# Editing an antibody Fv against an anti-sigma factor antagonist

The target was an anti-sigma factor antagonist from Bacteroidota.

Target sequence: MDYSSKIDSGALILSLQGNLIGEEVGVALLKEADQAIGEGIKYCIIDINEVKYINSSGIGVLITILTKFRNQSGEVCIVNPSEHVKKLLIITKLNAIFNIESTVAEAILKLKS

The site comprised helical residues S56, S57, I59, G60, I63, T64, T67, L88, I91, T92, L94, A96 and I97, with loop residues Y53, I54, N55 and K93.

Starting Fv: VH: QVQLQESGPGLVKPSETLSLTCTVSGFSVSSYDWHWVRQAPGKGLEWLGVIDKDGDTYYNTPFTSRLTISVDTSKNQFSLKLSSVTAADTAVYYCAREDIPSLDHWGQGTLVTVSS VL: EIVLTQSPDFQSVTPKEKVTITCRASQSDLPIAHWYQQKPDQSPKLLIKHTSFLESGIPSRFSGSGSGTDFTLTINSLEAEDAATYYCQQYYDNLMTFGQGTKLEIK

The predicted pose of the binder on its target:
């Protein structure tokens, strides 16, 4: 699991690749979220276009990031889930608690509206 | 605060219909998904079914022909009917609220005995 | 149909010990599990949701982990009040499933 991070348009953008599993990558992602929040960033976009598989720990990471930003009166948007991941979110009902958009641009519009 | 209370007859004869009601306080029954779970004496938890906030129902496979779950929004209640009961249906019956996709609030449970 | 198999069925434990309970799912495409505690003569109580997240008010000695088909509930430094039966649970495609339960007794 690899990721990249940047700040753009007032949002933390996390771009994930591979499988969202294992605790070590989760710790790194949570640290990125904490750092951005410490800098006053209230919005996070998690681009999962290159994520093929998410395990229980990976879902937990996404929920924790959501909680961290909502605790700062911010929000999180998931972007570009594959059809497999999208079906998993629907089947597990987690699509009801995340904002999900097709593109980063749409996510920025959703978060700032 | 959310509270759930099961009510109904504690004794049901074989071949008859078991009927229970769960009264919800603290939230609207229309806002959540609601479950029935039972536990035979000395046994584990057995999921029966759910009614979602849109009124759609989903039942555990062994119960699809016998189980009906319904909601009454005017009384803030949801209900269970299990037809053609046998001694194997003797259990403590729980109603529960879903906090996607886990059950975060449970009623106290009510024992229903199926006996002639 | 999903089957959740817990291990052990029963364990007698000493206070302050670390206790591990496992839950194995029959299918690997369900990435999360939830854990409940049921004390004698009480209703089940949600302990851990989404594999690793403690429900509000649950002591930090409880923790959860897991991946694929294998999920674990851990109690660090067991207390006497933790004597209970523990259940794992999964949700998949509108169906909910519980494990058979693990009973913990305190010596």

Numbering is sequential along each chain. All structures and outcomes here came from a predictive model rather than measurement, and real binding may differ. The starting Fv could not be placed confidently on the target.

## Step 1: VL P to L at position 31, I to D at position 32

These CDR-L1 edits were disfavored by the calculation and dropped. Neither the start nor the variant had a reliable placement, so contacts could not explain the result.

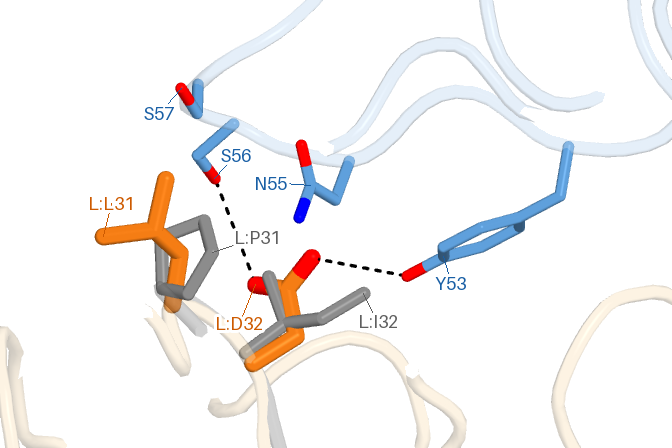
VL P to L at position 31 and I to D at position 32 near target Y53, N55, S56 and S57, with the old binder overlaid on the new pose (old side chains gray, new orange, target blue). Here and below, any dashes link polar atoms that lie close in one sampled model; a bond that most other predictions lack is treated as absent in the text.

## Step 2: VH E to R at position 98, VL T to L at position 51

The pair was predicted to be deleterious. It reversed a charge in CDR-H3 and removed a hydroxyl in CDR-L2, but the binding mode stayed too uncertain to interpret. The start remained the best design so far.

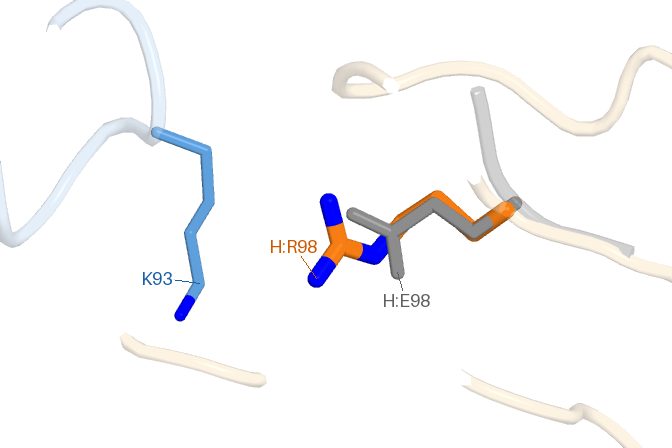
VH E to R at position 98 near target K93, with the old binder overlaid on the new pose.

## Step 3: VH I to P at position 100, VL L to V at position 30

Together these edits were predicted to stabilize the complex greatly, and both were kept. A defined binding mode appeared, with VH P100 resting against target A96 and VL V30 grazing target T92. Proline may have restrained CDR-H3 in a suitable shape, and the smaller valine may have eased crowding, but their contributions were not separated.

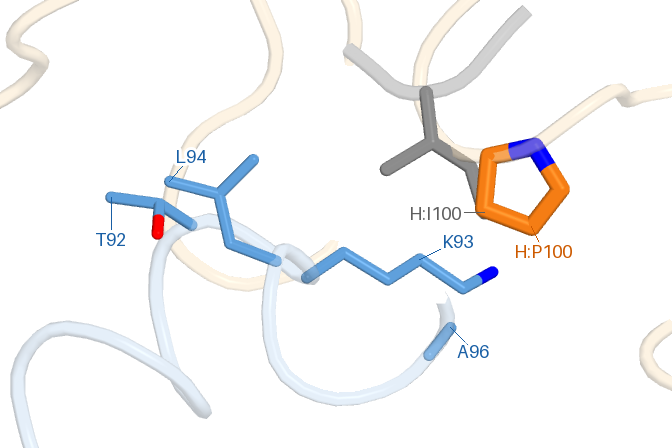
VH I to P at position 100 with target T92, K93, L94 and A96.

## Step 4: VL I to L at position 32, F to Y at position 53

The predicted effect was neutral, and neither edit was retained. VL residue 32 moved from target L94 to I63, VL residue 53 from target I63 to T67, and VL P31 from target S56 to T92. These conservative edits apparently traded contacts of similar value.

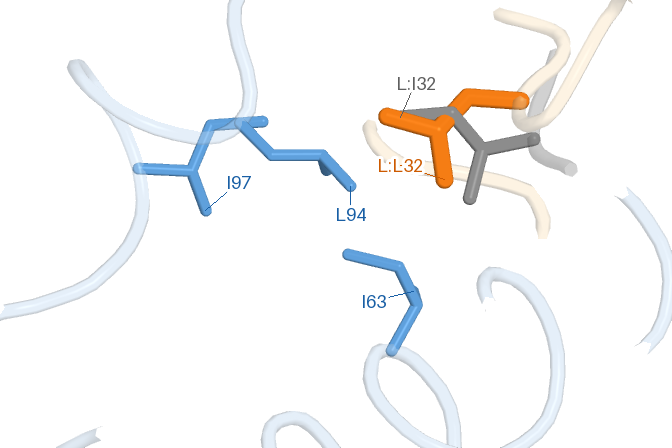
VL I to L at position 32 near target I63, L94 and I97, with the old binder overlaid on the new pose.

## Step 5: VL F to A at position 53, Y to F at position 92

This variant was also predicted to be neutral and was set aside. VL A53 lost the ring's contact with target I63, VL F92 lay against target I91 and T92 as tyrosine had, and VH P101 gained contact with target K93. Neither the lost ring nor the lost hydroxyl seemed essential.

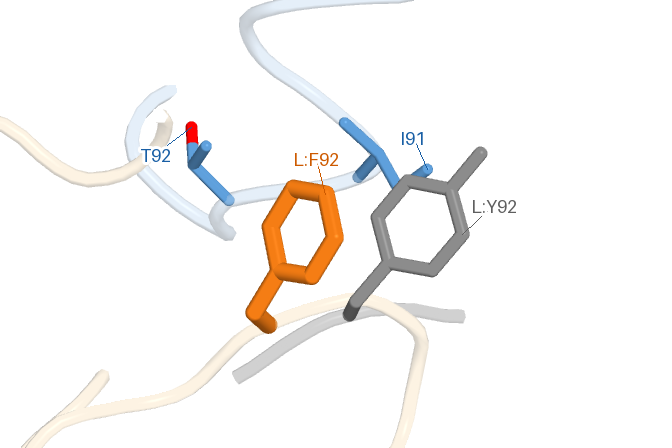
VL Y to F at position 92 with target I91 and T92.

## Step 6: VH P to K at position 100, VL P to Q at position 31

Replacing both prolines was expected to reduce affinity, so the step 3 design stood. VH P100 had packed against target A96, whereas lysine only brushed A96 and I97. VL Q31 kept contact with target S56 and I59 but exchanged L94 for T92, and VH P101 picked up target K93. Looser packing or more flexible loops could explain the cost.

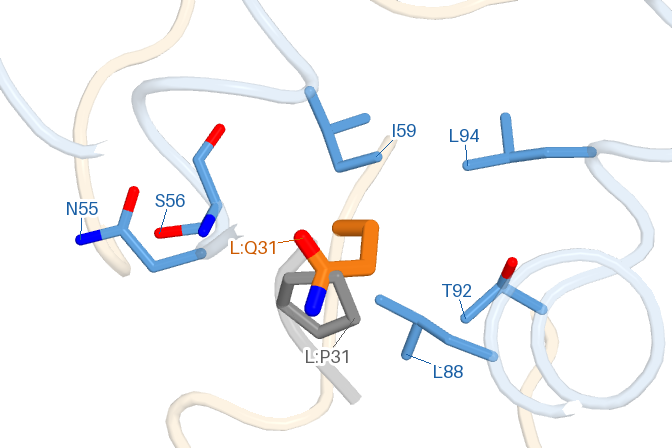
VL P to Q at position 31 with target N55, S56, I59, L88, T92 and L94.

## Step 7: VL P to V at position 31, F to I at position 53

The calculation favored this pair, which became the best design so far. VL V31 only skimmed target S56, where proline had contacted S56, I59 and L94. VL I53 met target T67 instead of I63.

Nearby, VL D29 gained a hydrogen bond to target Y53, VL V30 reached target L88, and VL I32 reached target S56, although VL D93 stopped packing against target I91. The benefit may have come from CDR-L1 settling differently as a whole.

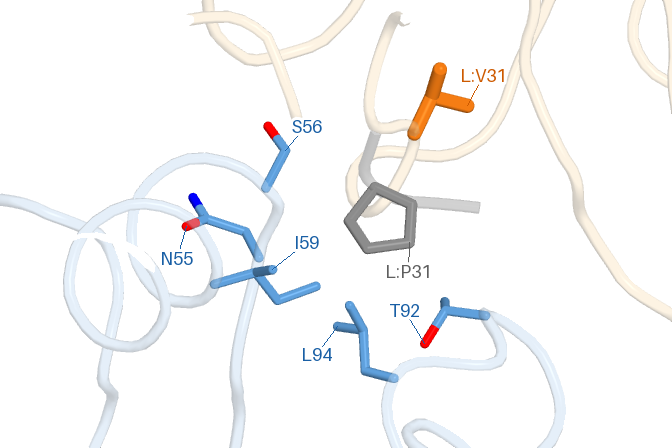
VL P to V at position 31 with target N55, S56, I59, T92 and L94.

## Step 8: VL D to E at position 29, Y to E at position 92

The two glutamates were predicted to destabilize the complex severely and were discarded. No reliable placement remained. VL D29 had contacted target N55 and hydrogen-bonded to Y53 and S56, while VL Y92 had covered target I91. An extra methylene may have spoiled the polar geometry, and a carboxylate would be a poor partner for isoleucine.

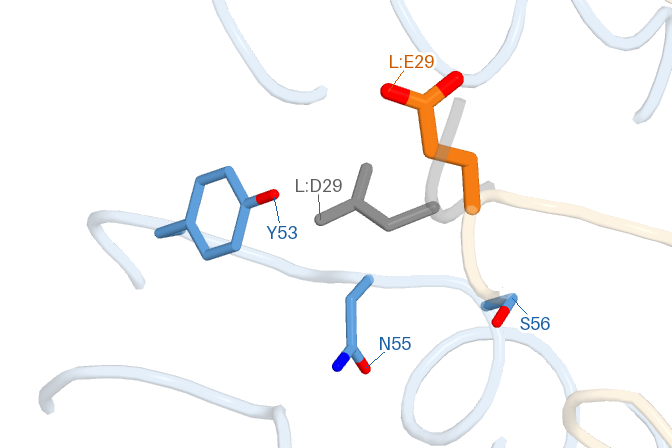
VL D to E at position 29 with target Y53, N55 and S56.

## Step 9: VH D to W at position 33, VL I to Q at position 32

These edits were expected to enhance affinity and were carried forward. VH W33 replaced a salt bridge to target K93 with packing, and VH P100 also gained contact with that lysine. Because VH E98 supplied a salt bridge, covering the lysine's hydrocarbon stem may have been worth more than a second acid.

VL I32 had lain against target S56 and I59. Glutamine hydrogen-bonded to the S56 backbone while packing against I59 and I63. Either edit could have supplied the gain.

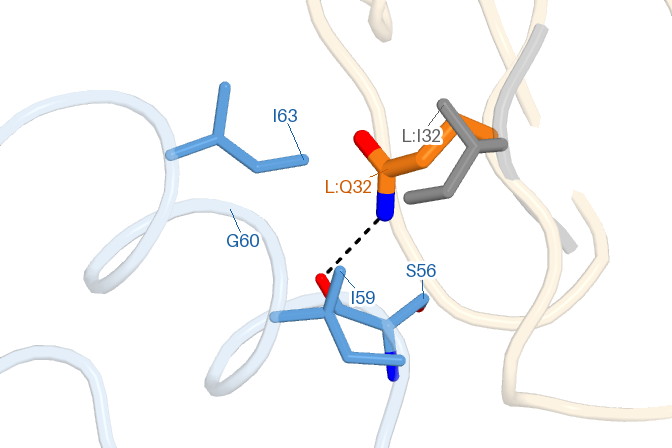
VL I to Q at position 32 with target S56, I59, G60 and I63.

## Step 10: VL D to V at position 29, V to L at position 30

The calculation strongly disfavored this combination, and it was dropped. The Fv's placement became uncertain. Valine lacked the polar side chain with which VL D29 had engaged the patch around target Y53 and S56. Leucine may also have been too bulky where VL V30 had fitted against target L88 and T92.

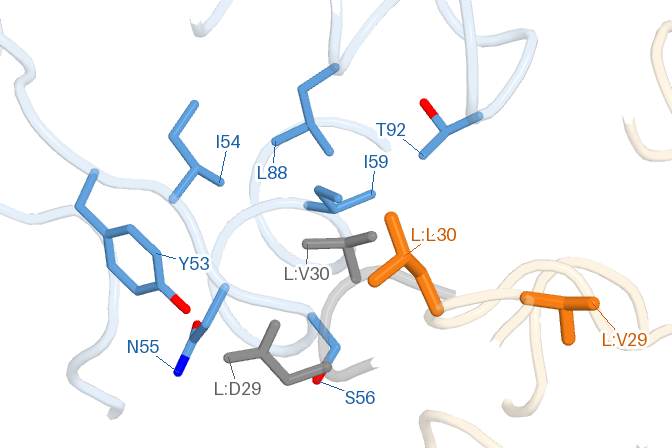
VL D to V at position 29 and V to L at position 30 with target Y53, I54, N55, S56, I59, L88 and T92.

## Step 11: VH P to A at position 100, VL Y to R at position 92

A large loss of affinity was expected, and the step 9 design stood. VH P100 had contacted target K93 and A96, and VL Y92 target I91, but the variant had no dependable binding mode. Alanine may have loosened CDR-H3, while arginine brought charge to a position that had faced a nonpolar residue.

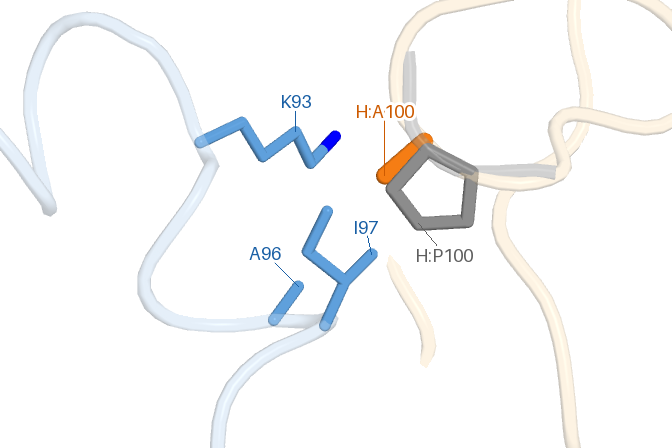
VH P to A at position 100 near target K93, A96 and I97, with the variant overlaid on the earlier pose.

## Step 12: VL D to V at position 29, I to F at position 53

This pair was predicted to be strongly deleterious and was not kept. VL F53 still contacted target T67, but VL V29 lost the hydrogen bonds to target Y53 and S56. VL V30 also left target L88 and T92, and VL Q32 lost its bond to target S56. VL V31 gained contact with target I59. The losses clustered in CDR-L1, suggesting that position 29 was the likelier cause.

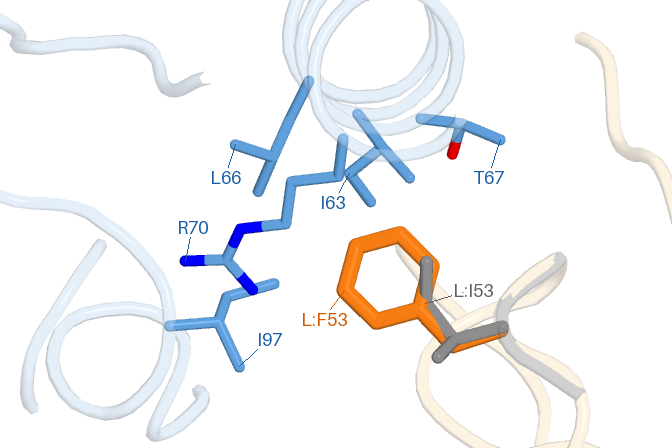
VL I to F at position 53 near target I63, L66, T67, R70 and I97, with the old binder overlaid on the new pose.

## Step 13: VL I to T at position 53, Y to D at position 91

Substantial destabilization was predicted, and both edits were discarded. The model could no longer position the Fv reliably. VL I53 had rested on target T67, and VL Y91 on target T92 and K93. Although aspartate might pair with lysine, the smaller, more polar residues probably sacrificed too much packing.

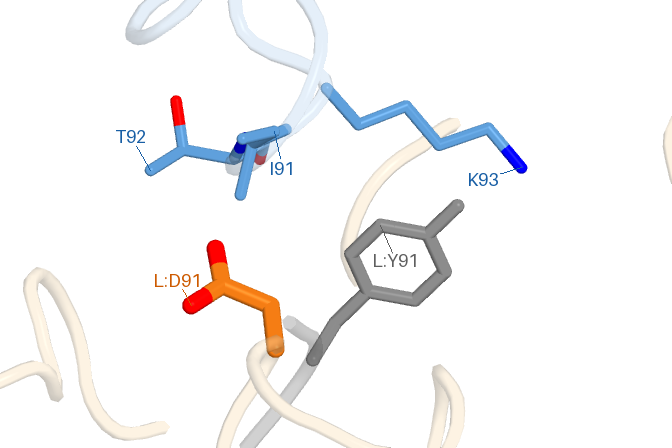
VL Y to D at position 91 near target I91, T92 and K93, with the variant overlaid on the earlier pose.

## Step 14: VH P to G at position 101, VL D to Y at position 29

The variant was heavily disfavored by the calculation and set aside. The Fv shifted, VH G101 lost proline's slight contact with target T92, and VL Y29 found no stable partner in place of target Y53 and S56. VL V30 and Q32 suffered the same losses as in step 12. That repetition pointed to VL D29 as an anchor, though glycine's flexibility may have contributed.

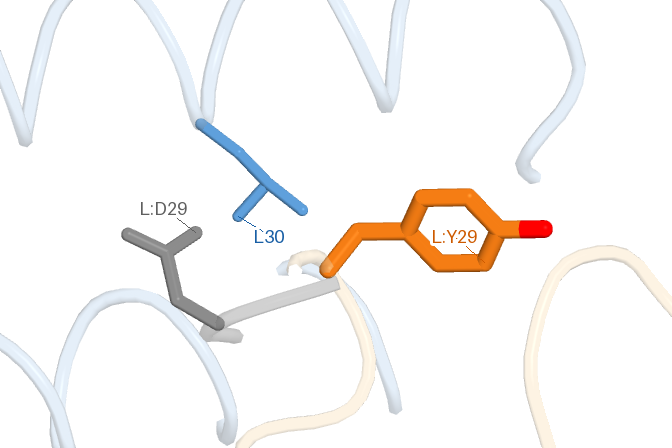
VL D to Y at position 29 with target L30, with the old binder overlaid on the new pose.

## Step 15: VH E to Q at position 98, VL Q to D at position 32

This exchange was expected to reduce affinity sharply and was not adopted. The binding mode became uncertain. Neutral VH Q98 could not preserve the salt bridge to target K93. VL D32 lacked the amide donor that had probably bonded to the target S56 backbone, and its charge would poorly suit target I59 and I63.

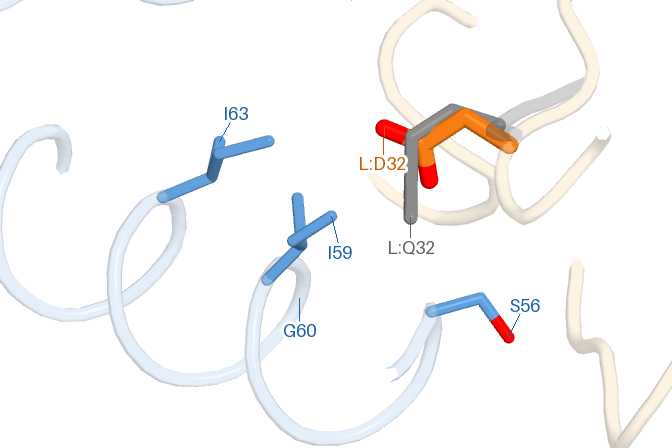
VL Q to D at position 32 near target S56, I59, G60 and I63, with the variant overlaid on the earlier pose.

## The resulting design

The step 9 design was the best overall, with a confident predicted interface, and the calculation favored it greatly over the start. Its edited residues were VH W33 and P100, and VL V30, V31, Q32 and I53.

Final Fv: VH: QVQLQESGPGLVKPSETLSLTCTVSGFSVSSYWWHWVRQAPGKGLEWLGVIDKDGDTYYNTPFTSRLTISVDTSKNQFSLKLSSVTAADTAVYYCAREDPPSLDHWGQGTLVTVSS VL: EIVLTQSPDFQSVTPKEKVTITCRASQSDVVQAHWYQQKPDQSPKLLIKHTSILESGIPSRFSGSGSGTDFTLTINSLEAEDAATYYCQQYYDNLMTFGQGTKLEIK

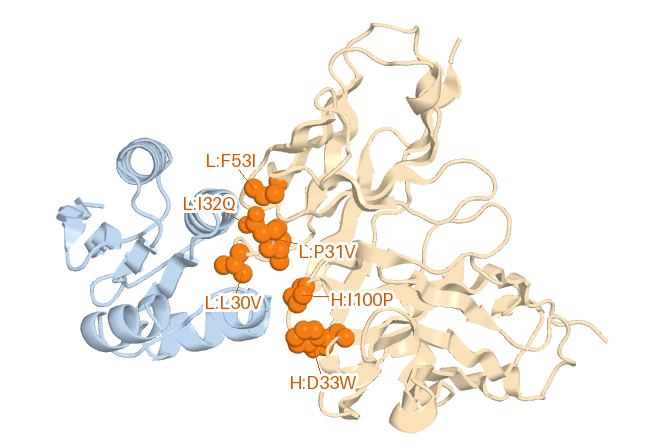
The whole final complex, with the target pale blue, the binder pale orange and side chains that differ from the start as orange spheres.

## What this target wants from a binder

Because edits came in pairs, preferences at single positions remained inferences. Around target K93, the predictions favored an acid at VH 98 and packing from rings at VH W33, VH P100 and VL Y91, with the proline also covering target A96.

Near target Y53 and S56, they favored a short hydrogen-bonding aspartate at VL 29 and an amide at VL 32, accompanied by a backbone hydrogen bond from framework VL G68. Compact VL V30 suited target L88 and T92. Target I91 accepted either tyrosine or phenylalanine at VL 92 and shared a backbone hydrogen bond with VL D93. VL H50 and I53 covered target I63 and T67, respectively, though VL 53 appeared tolerant.

The predictions argued against replacing VL D29, enlarging VL V30, removing the CDR-H3 prolines or the acid at VH 98, and placing charge at VL 32, 91 or 92.